Designing a minibinder against dual specificity protein phosphatase 1-B

The target is the rhodanese domain of Xenopus laevis dual specificity protein phosphatase 1-B.

Target sequence: RAHKCLILDCRSFFAFSSSSIIGSSNVRLSTIVKRRAKGSMGLEHIIPNEEQRGRLVAGMYEAVVLLDERTSELDMLRKDSTMMLAVNALSRDPRGSRIYFLKGGYETFSSQCPEFCN

Starting binder: PPPEPPYLVYSMTVASAGEAVRIFRALDDPAVGDAEKKELRRQLRALLYYVSEQTIRELEARQ

All structures and binding outcomes here are a model's predictions, not measurements.

What happens with Y to S at position 10 and R to Q at position 25, when the binder's Y10 lies against target R98 and Y100, and its R25 against target I22 and F116? Predicted binding is about the same, so the starting design remains the incumbent, the best so far. These positions give up R98 and I22, but S10 keeps the backbone hydrogen bonds to target I99 and F101, which may matter more than the ring.

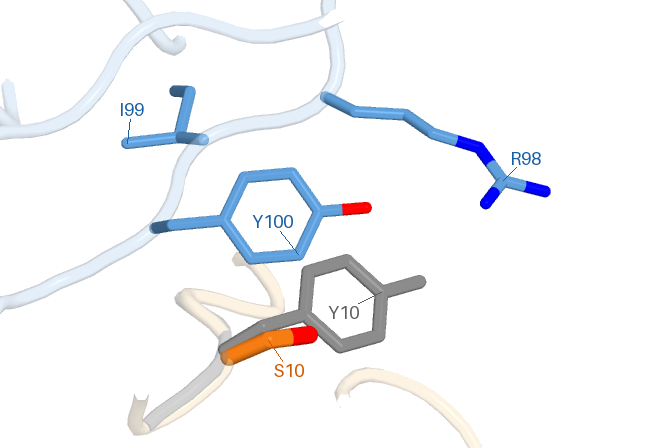
Y to S at position 10 near target R98, I99 and Y100, with the old side chain gray, the new one orange and target residues blue. Dashes in these pictures mark polar contacts in a single prediction; the text follows the consensus of the predictions, so the two can differ.

How about V to M at position 14, nestled against target T108, F109 and Q112, with R to S at position 45, which forms a salt bridge with target E62? The mutant is a far poorer predicted binder. It cannot be placed reliably on the target. Crowding by methionine or loss of the charge pair could be responsible.

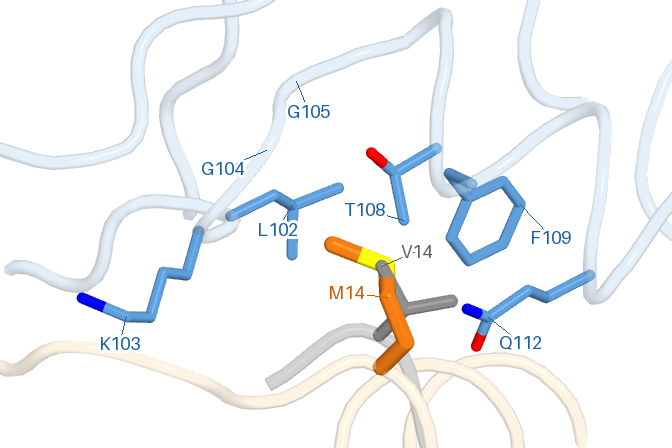
V to M at position 14, near target T108, F109 and Q112.

Binder M12 touches target V65 and Y100, while binder L44 touches target K4 and C5. What follows from M to V at position 12 and L to W at position 44? A much poorer predicted binder results, with no dependable bound structure. Valine may lack methionine's reach, or tryptophan may be too bulky.

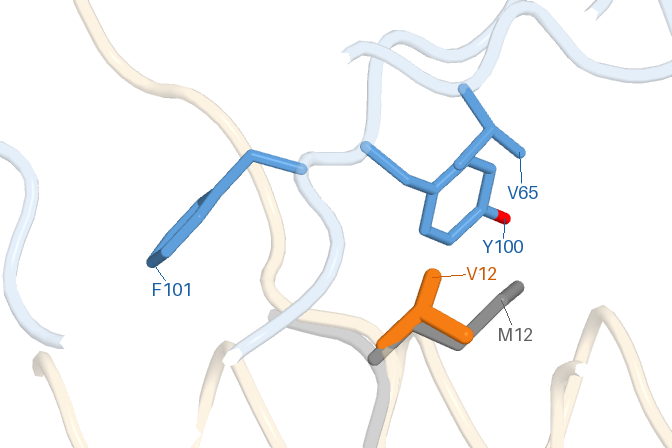
M to V at position 12, beside target V65, Y100 and F101.

What of R to T at position 22, which rests on target F116, with D to N at position 28, which grazes target R1 and H3? This is a far poorer predicted binder. T22 only brushes F116, N28 stays peripheral, and binder V21 and R25 lose target I21 and I22, respectively. A short, branched threonine may cover F116 badly, though its effect is not isolated.

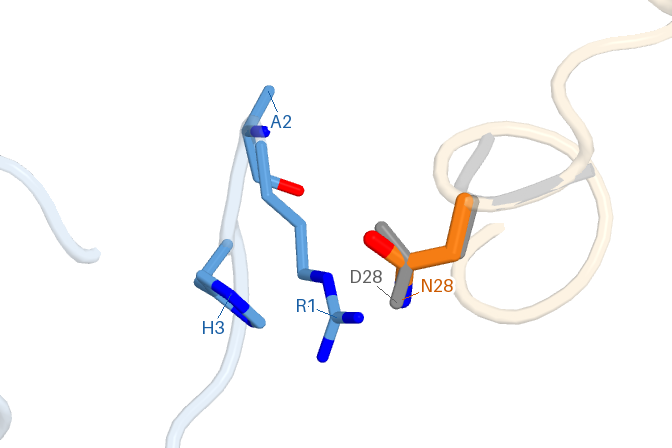
D to N at position 28, near target R1, A2 and H3.

Suppose M to V at position 12, beside target V65 and Y100, comes with S to Y at position 11, which skims target F101 and K103. How does that pair fare? It makes a much poorer predicted binder, with no trustworthy placement. Two such mutants now share V12, casting suspicion on it, although either partner mutation could also do harm.

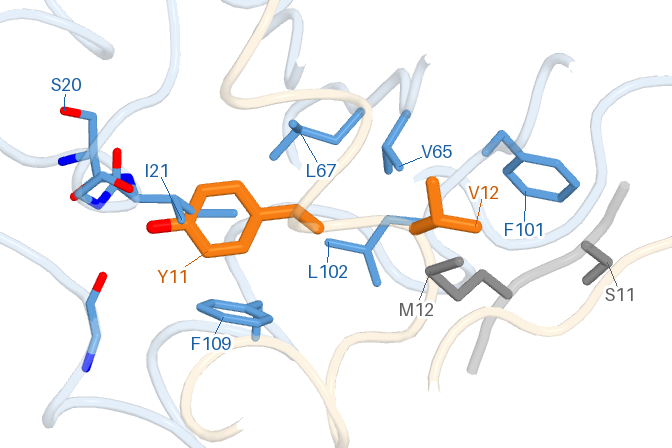
M to V at position 12 and S to Y at position 11, laid onto the incumbent's pose near target V65, F101 and L102.

Binder P2 lightly touches target K79 and N88, and binder R22 leans on target F116. What do P to E at position 2 and R to Y at position 22 produce? They give a poorer predicted binder. E2 has no lasting partner, and although Y22 still meets F116, the neighbouring contacts with target I21 and I22 vanish again. The first helix may sit less snugly.

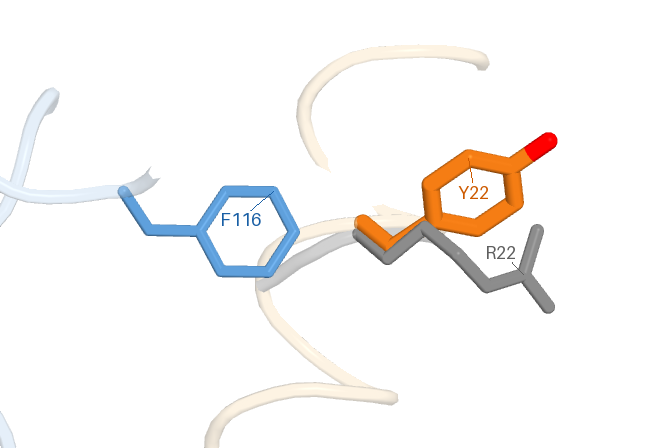
R to Y at position 22, beside target F116.

In the binder's leading loop, Y7 touches target S91, and V9 sits among target L74, V87, I99, Y100 and F101. What comes of Y to A at position 7 and V to F at position 9? The result is a far poorer predicted binder. A7 loses contact, while F9 gains target L90 but leaves Y100 and F101. The ring may fit this hydrophobic pocket less well than compact valine, though losing Y7 could contribute.

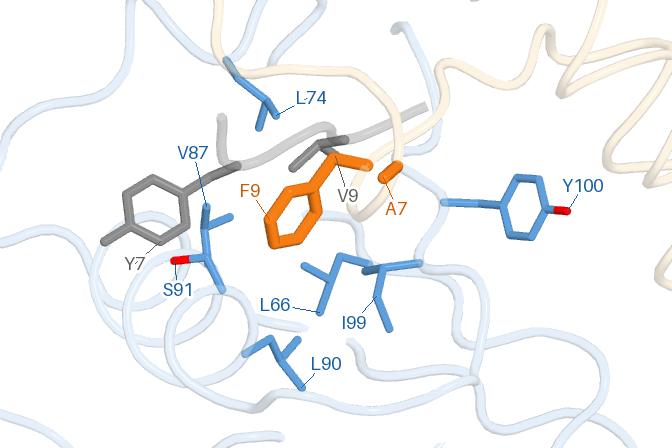
V to F at position 9 and Y to A at position 7, near target L74, V87, L90 and S91.

What about P to W at position 2, on the fringe of target K79 and N88, with L to Y at position 48, packed against target E62, A63 and Y100? This mutant is a much poorer predicted binder, and its position on the target is uncertain. Perhaps the space that suits leucine cannot hold a larger ring with a polar tip.

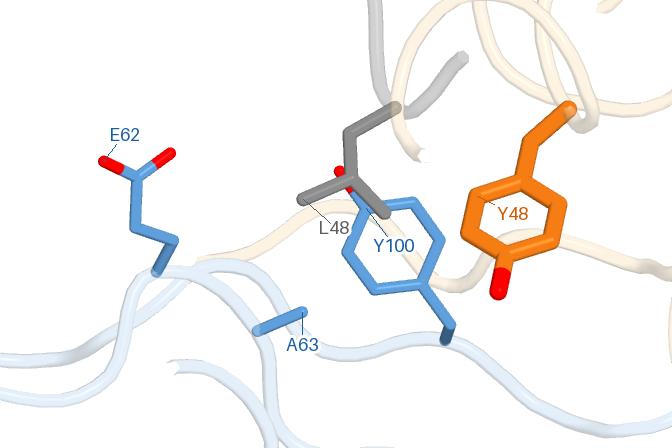
L to Y at position 48, laid onto the incumbent's pose beside target E62, A63 and Y100.

Near the binder's ends, P2 grazes target K79 and N88, and R62 pairs with target E73. Where do P to G at position 2 and R to Y at position 62 lead? They yield a poorer predicted binder. Neither new residue holds a contact. The lost salt bridge is a plausible cause, but so is losing the rigid proline.

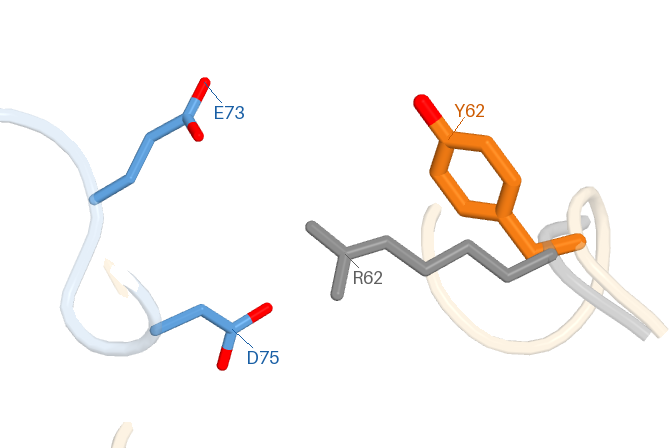
R to Y at position 62, near target E73 and D75.

How does the design respond to S to V at position 11, just touching target F101 and K103, and A to M at position 20, which has no regular partner? It is a better predicted binder, and both mutations pass into the new incumbent. V11 settles against F101 and K103, while M20 reaches target C5, I7 and V65. Valine suits a strand and methionine can fill a hydrophobic gap, so either or both may help.

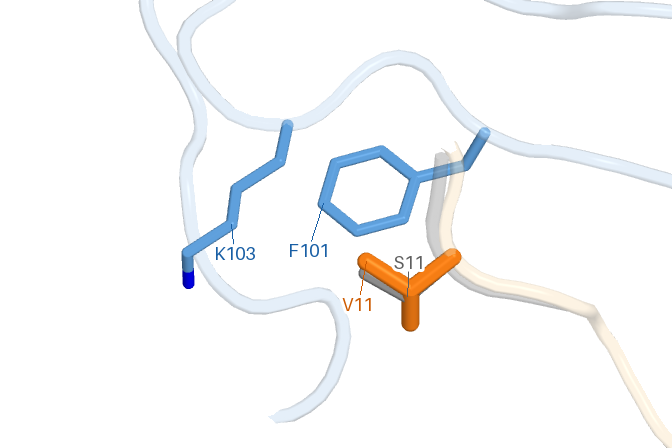
S to V at position 11, beside target F101 and K103.

In this incumbent, Y7 has no consistent contact and A17 touches target F109. What is the effect of Y to N at position 7 and A to L at position 17? The mutant is a comparable predicted binder and is not kept. N7 brushes target S91 and L17 adds target V65 and L102, but binder L44 loses target C5, so gains and losses may cancel.

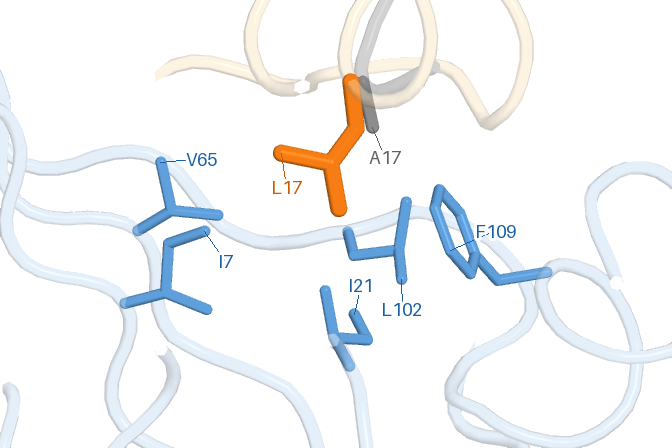
A to L at position 17, near target V65, L102 and F109.

Binder G18 skims target F109, C113 and F116, and binder R41 scarcely reaches target R1. What happens with G to A at position 18 and R to A at position 41? Predicted binding hardly moves, and the incumbent stays. A18 rests on C113 and F116, while A41 has no stable contact. One added methyl group probably buries too little to count.

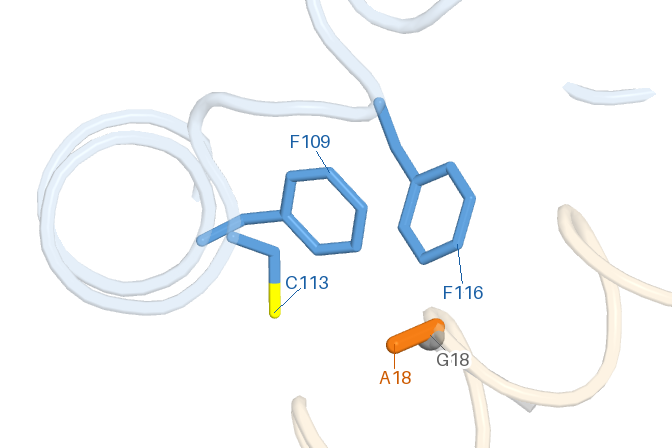
G to A at position 18, near target F109, C113 and F116.

What of F to L at position 24, which lies on target K4, with Y to E at position 49, which makes no lasting contact? Together they give a better predicted binder, which becomes the incumbent. L24 meets target C5, and E49 forms a salt bridge with target R98. A closer hydrophobic fit, the new charge pair, or both could explain the gain.

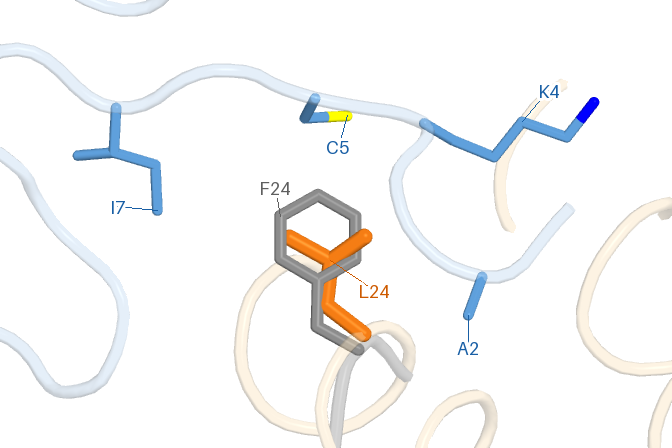
F to L at position 24, near target A2, K4, C5 and I7.

With binder R22 on target F116 and binder E49 paired with target R98, how do R to H at position 22 and E to D at position 49 compare? This is a similar predicted binder, leaving the incumbent in place. Both interactions survive, and binder V21 picks up target I21. Either acid seems able to reach R98.

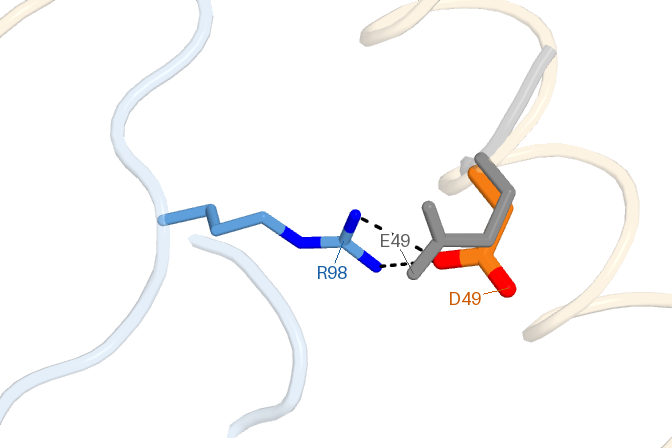
E to D at position 49, beside target R98.

Binder V21 contacts target F109 and F116, and binder R25 contacts target I22 and F116. What follows from V to I at position 21 and R to M at position 25? Predicted binding is much the same, so neither is adopted. The new isoleucine trades F109 for target I21, and M25 keeps both partners, suggesting that position 25 needs no positive charge.

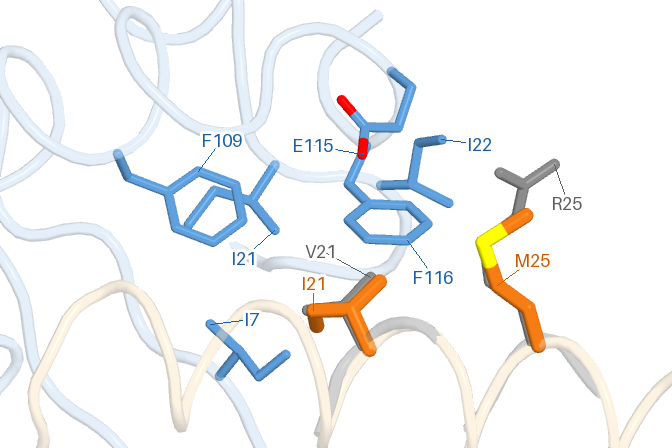
V to I at position 21 and R to M at position 25, near target I21, I22, F109 and F116.

How about V to I at position 14, against target T108, F109 and Q112, with G to R at position 18, at the edge of target F109, C113 and F116? The mutant is a roughly equal predicted binder, and the incumbent holds. I14 adds target L102, while R18 lies along C113 and F116 and forms a salt bridge with target E115. These extra contacts leave the tie unexplained.

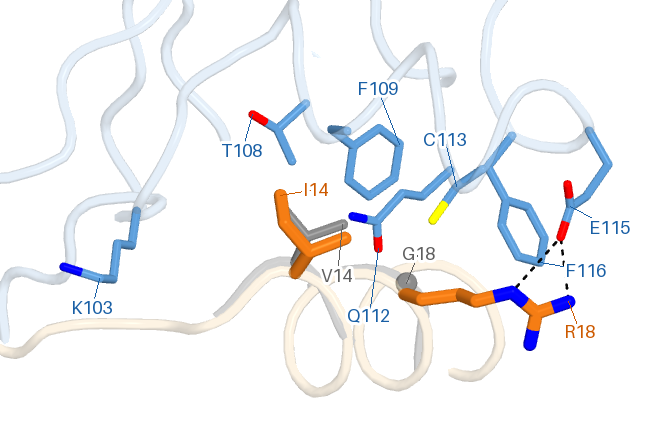
V to I at position 14 and G to R at position 18, near target T108, F109, E115 and F116.

What comes of M to Y at position 12, on target V65 and Y100, with D to N at position 28, faintly touching target A2 and H3? It is a far poorer predicted binder. Y12 keeps methionine's partners and N28 gains hydrogen bonds to target R1 and H3, while binder Y7 loses one to target N88. The contacts do not explain so large a drop, though every mutant altered at position 12 or 28 fares badly.

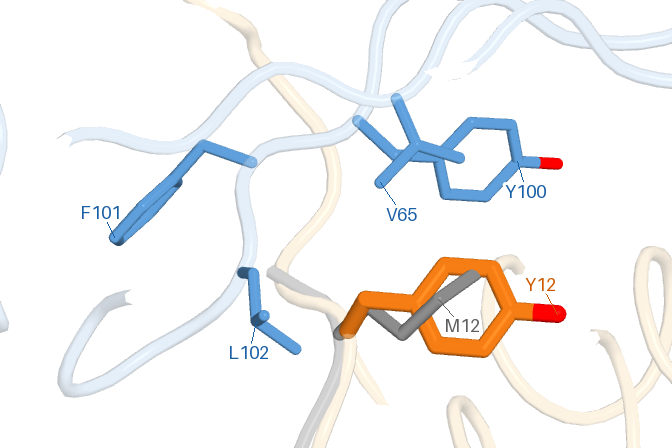
M to Y at position 12, near target V65, Y100, F101 and L102.

The best design overall combines S to V at position 11, A to M at position 20, F to L at position 24 and Y to E at position 49. It is a far better predicted binder than the start, with a confidently modelled interface.

Final binder: PPPEPPYLVYVMTVASAGEMVRILRALDDPAVGDAEKKELRRQLRALLEYVSEQTIRELEARQ

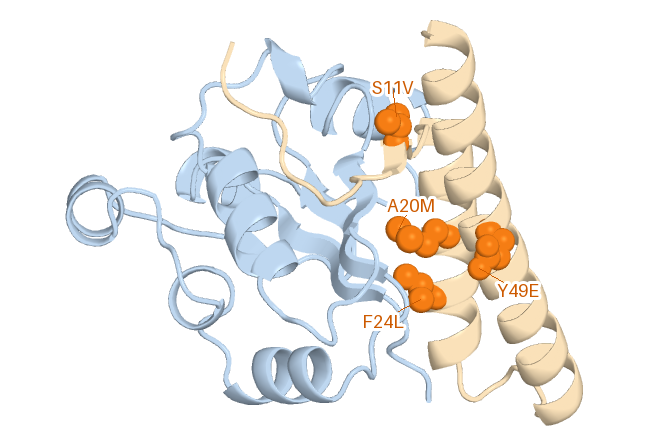
The final complex, with the target pale blue, the binder pale orange and side chains that differ from the start as orange spheres.

The predictions favor a binder strand whose backbone at positions 10 and 12 pairs with target I99, F101 and K103, with compact valines at 9 and 11 and flexible methionine at 12. Along the first helix they favor aliphatic side chains at 14, 17 and 21 near target F109, methionine at 20 and leucine at 24 near target C5, and arginine or histidine at 22 over target F116. On the second helix they favor leucines at 44 and 48 and complementary charges: arginine at 45 for target E62 and an acid at 49 for target R98.

The paired mutations leave individual blame uncertain, but the predictions argue against aromatic bulk at binder positions 9, 11, 12, 44 and 48, short branched residues at 12 and 22, and replacing P2, D28 or R62. Extra contacts alone do not ensure better predicted binding.